# Antibody variants against a Streptomyces family I36 peptidase inhibitor

A loop tyrosine, surrounded by heavy-chain side chains of the starting antibody Fv, marks this site on the peptidase inhibitor family I36 protein from Streptomyces. All structures and binding changes here are computed predictions rather than observations.

Target: MNIAQRIGTLTAVTLAAVAGTVTFASSANAEGTWQCSHWYEGTACARTVSGGYDVSWYKQPEADGGGAHLTEFWLECLNGYRYNSAGAFWISPYETRTYVFSIGSRGSCRAKVVDYTTSKTFYSSYAG

Starting Fv: VH: QVQLQQSGPRLVRPSQTLSLTCAISGDSITNITVRWSWIRQSPSRGLEWLGRTFYLEYWRNYYAVSVKSRITVNPDTSRNQFTLQLNSVTPEDTALYYCARLNLNYEDDDSRMYWGQGTLVTVSS VL: QSALTQPASVSGSPGQSITISCTGTSSDVGNLDDASWYQQHPDKAPKVLLDDDSFRPSGVSSRFSGSKSGNTASLTISGLQAEDQADYHCSSIASDVDLVFGGGTKLTVL

Here is the predicted structure of the unmutated complex.
């Protein structure tokens, strides 16, 4: 059972320290560099972190005439699985939002950014 | 499992209003991840997207330019269904009409798009 | 006509592989809305074969595969079978239209 890896989503540094006692081995990732793809509407990125995958979206200010957009992260992996984030969030121009999928290692994965306001989706490059 | 069940008349006279209903089971019409669409197919035009409705803060409608002046897509939350109304029809509106559910976020055992069974509507005197 | 360009017809013999192309009018970094592919037999509703350029829903044969390069998506059918004779459509989500379709491709299995 991979209990300790699930704790890192709240505040990765703090919760990783609190979850230092792990009784089960599970797959872990090596920390990676950001793998990004640039879109007119923003920049989507993903990287491996020890507890799973960190994803980010930076919203460009003039992509669609401004304003906040309701947006949600997914993680798509080459293992054939997709993982949804904890829910949609509003993001304003010039903001960067991040999310950590605390799922351990799943091989190569990319961020999928769904913009519900424009009905568009965007992807990062693969990480891991 | 999501299913879309279509109903409505199959014969409409020129200049009248074409009206079709799509009943949804297995999902809510207010699901923010989903766009509720009407699509038609004819030998001369192939598959043609007509319009959509969806809920995000308020109901939003988008219509194809070719029908924008004549079309309305109406949600009905109490019955979990949506309708197509196409005014002032001509014989060129004769087509096989489909409702469709487009999911912007779908899981591994789901599909981006579900189609209704289709309704052939003939516009003639 | 159609916002997405497909060949009007393709043909192949049983056992061969064929590829159907779908080219969009958008020219930004990759396709903004991932391509989907549909198979349609006579008198039937379209059936999803692929989503997100290459994702195959449960129940779709692994003989169907997809890829994308630049603004062109491709559907490949390997090990062609008589049952594959059908119309094939591509679609994409565009920024100012919810869904746009290609003109369709009639596949003939010889």

H: and L: mark the antibody's heavy and light chains, target residues have no prefix, and numbering is sequential along each chain. Each variant is made from, and compared with, the best design so far, called the incumbent.

1. H:N105 in CDR-H3 hydrogen-bonds to E72, W74 and Y116. What does H:N105D do? Prediction: the variant ranks lower, and its placement is uncertain. Aspartate cannot donate the amide's hydrogen bonds and probably repels E72.

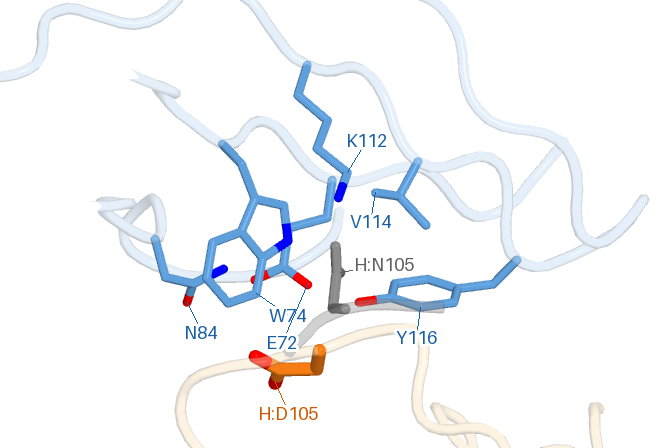
H:N105D near E72, W74 and Y116, with the old side chain gray, the new one orange and target residues blue. Here and below, any dashes link polar atoms that lie close in one sampled model; the text goes by what most predictions agree on, which may be fewer bonds.

2. H:F54 in CDR-H2 only grazes Y116 and S119. How does H:F54M fare? Prediction: it ranks lower, with no reliable binding geometry. Such light contacts do not explain the loss.

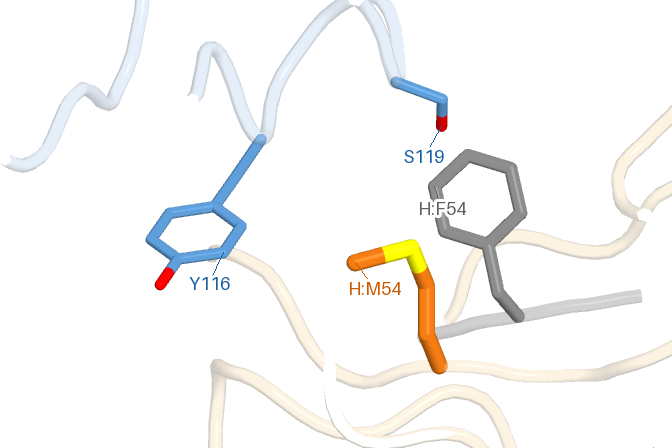
H:F54M beside Y116 and S119.

3. H:E107 in CDR-H3 brushes W74, while L:A94 and L:V97 in CDR-L3 make no lasting contact. What follows from H:E107S, L:A94D and L:V97G? Prediction: the trio ranks higher and becomes the incumbent. H:S107 brushes R82, L:G97 skims T118, S119 and K120, and L:D94 stays unengaged. L:D34 loses its hydrogen bond to Y123. These contacts offer no clear explanation, and no single substitution can be credited.

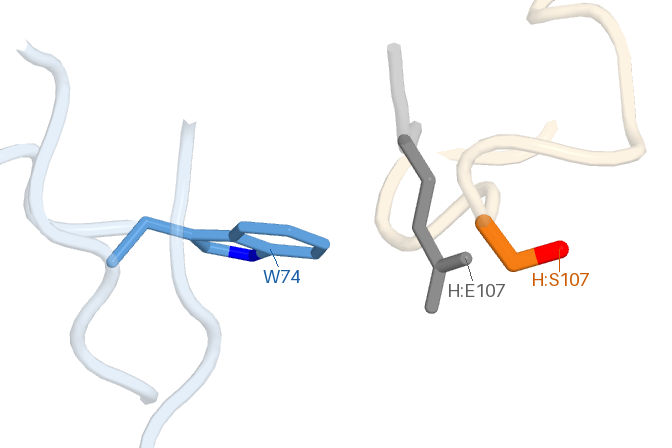
H:E107S beside W74.

4. H:L104 in CDR-H3 rests against Y116 and S119. Where does H:L104F land? Prediction: lower than the incumbent. Phenylalanine also reaches V114, but H:N105 loses its hydrogen bond to W74, and H:Y106 trades a backbone bond to R82 for a side-chain one. The larger ring may displace its loop neighbours.

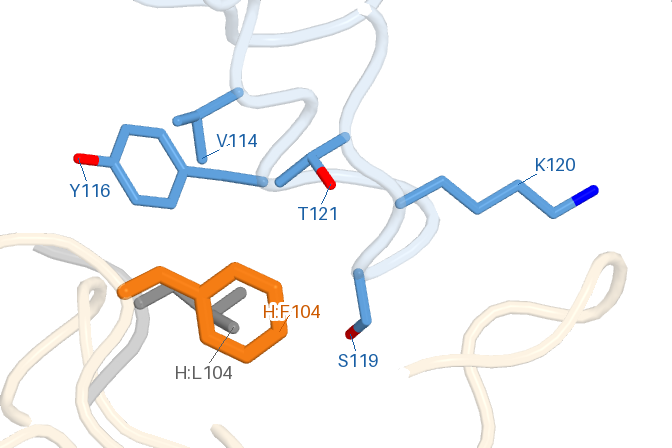
H:L104F among V114, Y116 and S119.

5. L:D33 in CDR-L1 lies against Y123, L:F55 in CDR-L2 grazes G80 and R82, and L:D96 in CDR-L3 skims T118 and K120. What about L:D33L, L:F55Y and L:D96S together? Prediction: the combination ranks lower. Its docking is unresolved, so the cause stays open.

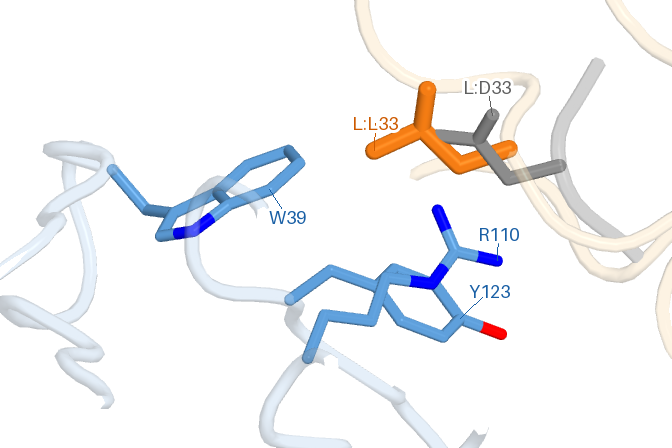
L:D33L with W39, R110 and Y123.

6. H:R35 in CDR-H1 hydrogen-bonds to S119 and the Y116 backbone. H:D108 in CDR-H3 forms a salt bridge with R82, which L:F55 grazes. How do H:R35Y, H:D108M and L:F55R compare? Prediction: they rank far lower, without a dependable pose. Losing arginine's bonds, removing the bridge and putting positive charge near R82 could each contribute.

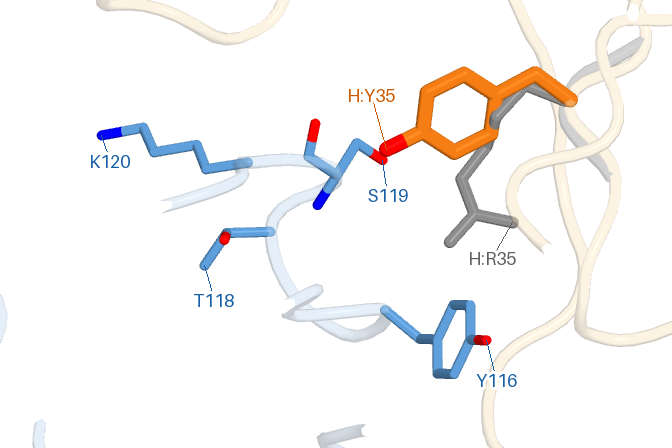
H:R35Y near Y116 and S119, overlaid on the earlier design's pose.

7. L:D52 in CDR-L2 forms a salt bridge with K112 but sits near the like-charged E76. What is the net effect of L:D52Y? Prediction: a far lower rank, with the antibody's position unsettled. Pairing with K112 probably outweighs the repulsion, and tyrosine may be too bulky here.

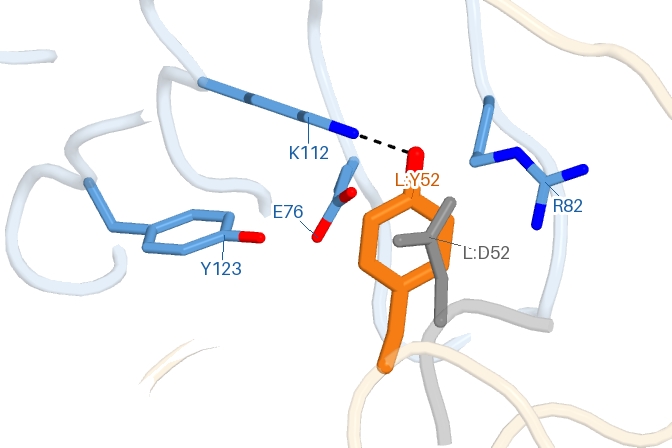
L:D52Y among E76, R82, K112 and Y123.

8. Return to H:R35 and its bonds to S119 and the Y116 backbone. What does H:R35L do alone? Prediction: this variant ranks far lower and cannot be placed reliably. Leucine is shorter and has no side-chain donors, which suggests that arginine's reach and hydrogen bonding matter.

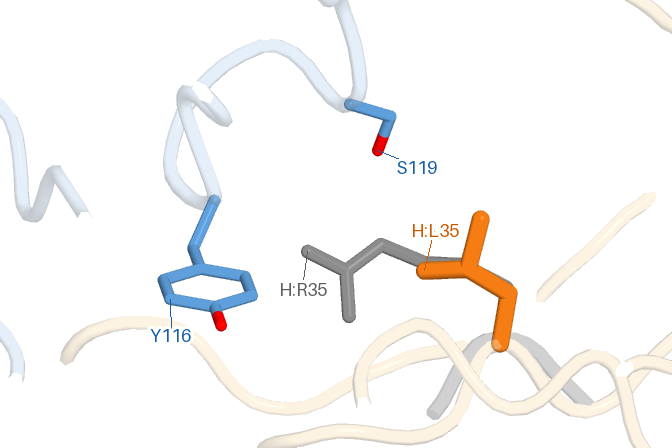
H:R35L near Y116 and S119, overlaid on the earlier design's pose.

9. H:D109 in CDR-H3 has no regular partner on the target. What comes of H:D109P? Prediction: it ranks higher and is carried forward. Proline finds no partner either, while the H:Y106 backbone bond to R82 and the L:D33 contact with Y123 disappear. The contacts do not explain the gain, though loop shape may play a part.

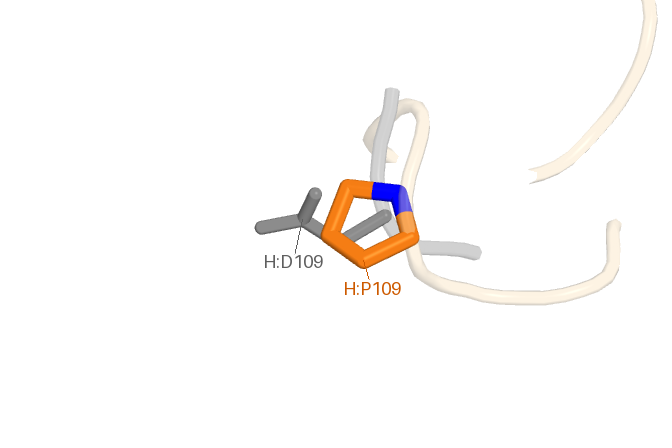
H:D109P, with the old binder laid onto the new pose.

10. H:T33 in CDR-H1 leans on Y116, H:N105 bonds to E72 and Y116, and framework residue L:D51 forms a salt bridge with R82. What happens with H:T33L, H:N105D and L:D51Y? Prediction: the set ranks far lower, with no trustworthy geometry. H:N105D already ranks lower alone, and removing the R82 bridge may add to the cost.

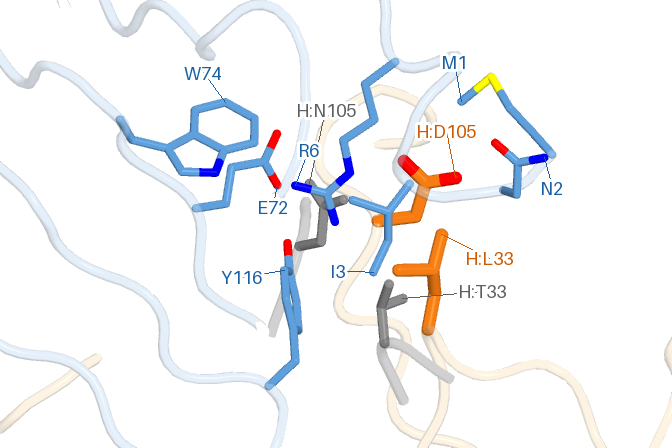
H:N105D and H:T33L with R6, E72, W74 and Y116.

11. L:D53 in CDR-L2 makes a salt bridge with R110. How does L:D53V fare? Prediction: it ranks far higher and takes over as incumbent. Valine has no persistent target contact, but L:D33 gains a backbone hydrogen bond to R110 and meets Y123 again, while H:L56 settles against W90. Removing one acid from a crowded acidic stretch may let its neighbours fit better.

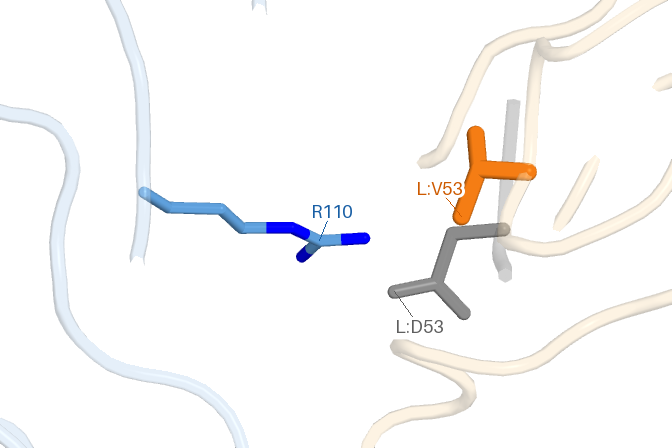
L:D53V beside R110.

12. L:F55 now lies across E76, G80 and R82. Where does L:F55H rank? Prediction: far lower. Histidine keeps contact with R82 and hydrogen-bonds to it, and bonds also form from H:N105 to E72 and H:Y106 to R82. However, H:L56 leaves L70 and W90, and H:R112 approaches the like-charged K112. The added bonds apparently cannot repay the lost packing.

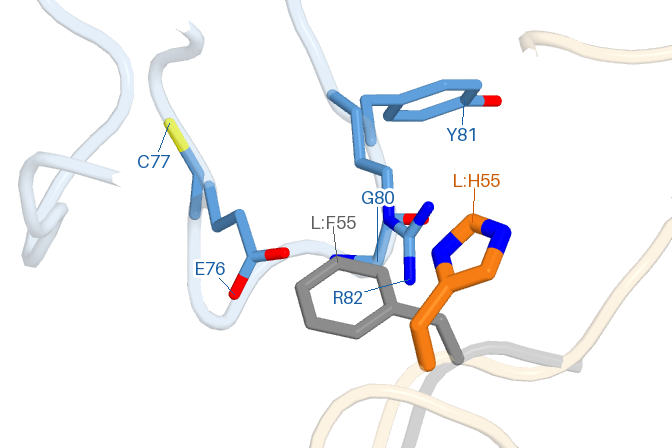
L:F55H with E76, C77, G80 and R82.

13. H:T33 leans on Y116, H:R35 bonds to Y116 and S119, and L:S95 in CDR-L3 makes a backbone hydrogen bond to K120. What do H:T33W, H:R35E and L:S95H yield? Prediction: a far lower rank and no settled binding mode. Charge reversal at H:R35 is a plausible cause, consistent with its other replacements, but is not isolated here.

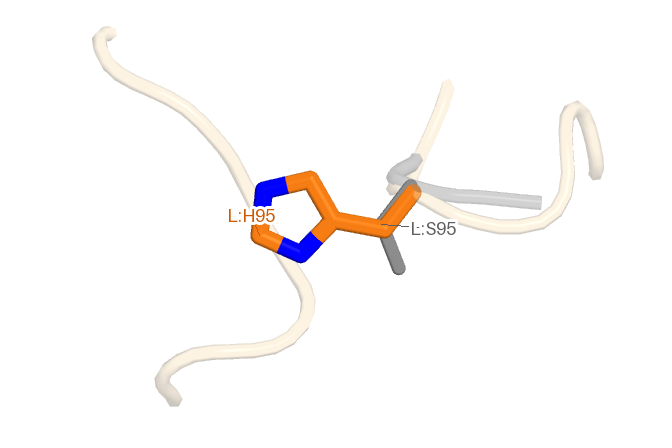
L:S95H, overlaid on the earlier design's pose.

14. H:Y106 in CDR-H3 lightly touches W74, R82 and K112, and H:P109 now brushes R82. L:D33 rests on Y123 and holds R110 through a salt bridge and a backbone hydrogen bond. What results from H:Y106G, H:P109D and L:D33P? Prediction: the variant ranks higher and becomes the incumbent, undoing the earlier proline substitution. L:P33 keeps the backbone bond and nestles against W39 and Y123. H:G106 retains the light contacts, and H:D109 has no steady partner. H:L104 gains a backbone bond to K112 and contact with V114, although H:R112 nears K112. Proline's ring may suit the aromatic patch, and glycine may let CDR-H3 settle, but their contributions cannot be separated.

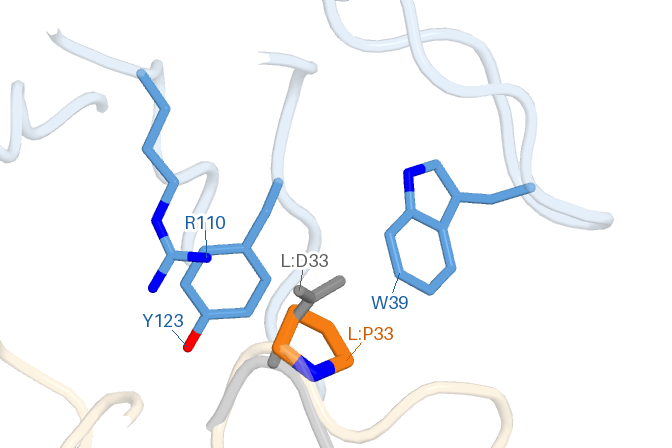
L:D33P with W39, R110 and Y123.

15. L:D34 in CDR-L1 sits against Y123. What does L:D34Y bring? Prediction: it ranks far lower, and its placement is doubtful. There is probably too little room for a large ring.

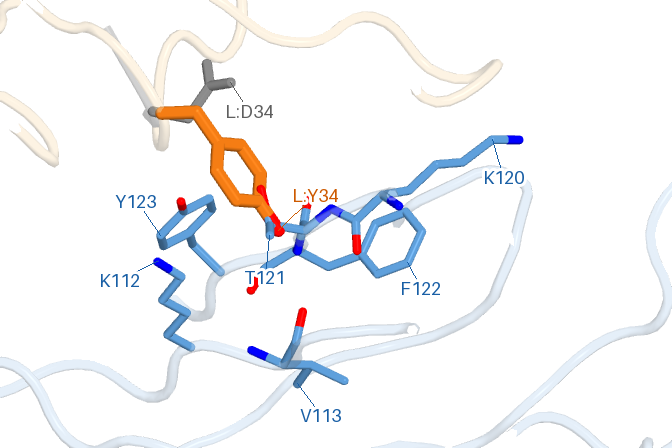
L:D34Y near K112, T121 and Y123, overlaid on the earlier design's pose.

The best design overall is variant 14, which ranks far higher than the start in predicted binding. It carries H:Y106G, H:E107S, L:D33P, L:D53V, L:A94D and L:V97G.

Final Fv: VH: QVQLQQSGPRLVRPSQTLSLTCAISGDSITNITVRWSWIRQSPSRGLEWLGRTFYLEYWRNYYAVSVKSRITVNPDTSRNQFTLQLNSVTPEDTALYYCARLNLNGSDDDSRMYWGQGTLVTVSS VL: QSALTQPASVSGSPGQSITISCTGTSSDVGNLPDASWYQQHPDKAPKVLLDDVSFRPSGVSSRFSGSKSGNTASLTISGLQAEDQADYHCSSIDSDGDLVFGGGTKLTVL

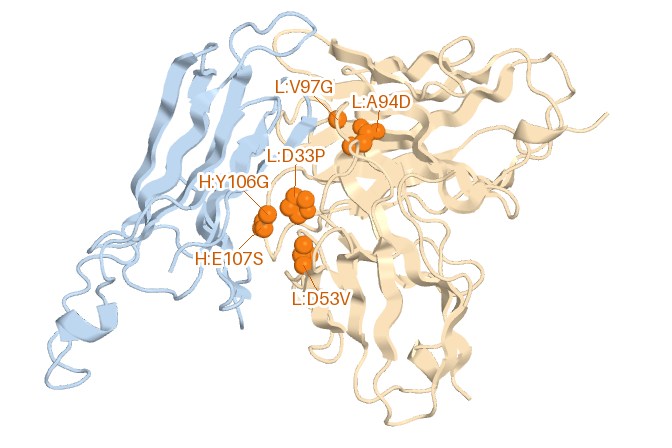
The final complex, with the target pale blue, the binder pale orange and side chains that differ from the start as orange spheres.

What, then, does this target want? Around Y116 and S119, the predictions favor a long hydrogen-bond donor at H:R35, leucine over phenylalanine at H:L104, and a neutral amide at H:N105 beside E72 and W74. H:T33, H:R52 and H:L56 complete this modelled patch, and phenylalanine is preferred to methionine at H:F54.

Around R82 and K112, they favor a small acid at L:D52 and a nonpolar ring at L:F55. L:D51 and H:D108 add salt bridges to R82, and L:P33 meets W39 and Y123, though none of these is tested alone.

The predictions disfavor replacing H:R35, putting an acid at H:N105, or placing tyrosine at L:D34 or L:D52. Nor do they reward every polar contact: valine at L:V53 outranks a salt-bridging aspartate, and phenylalanine at L:F55 outranks a hydrogen-bonding histidine.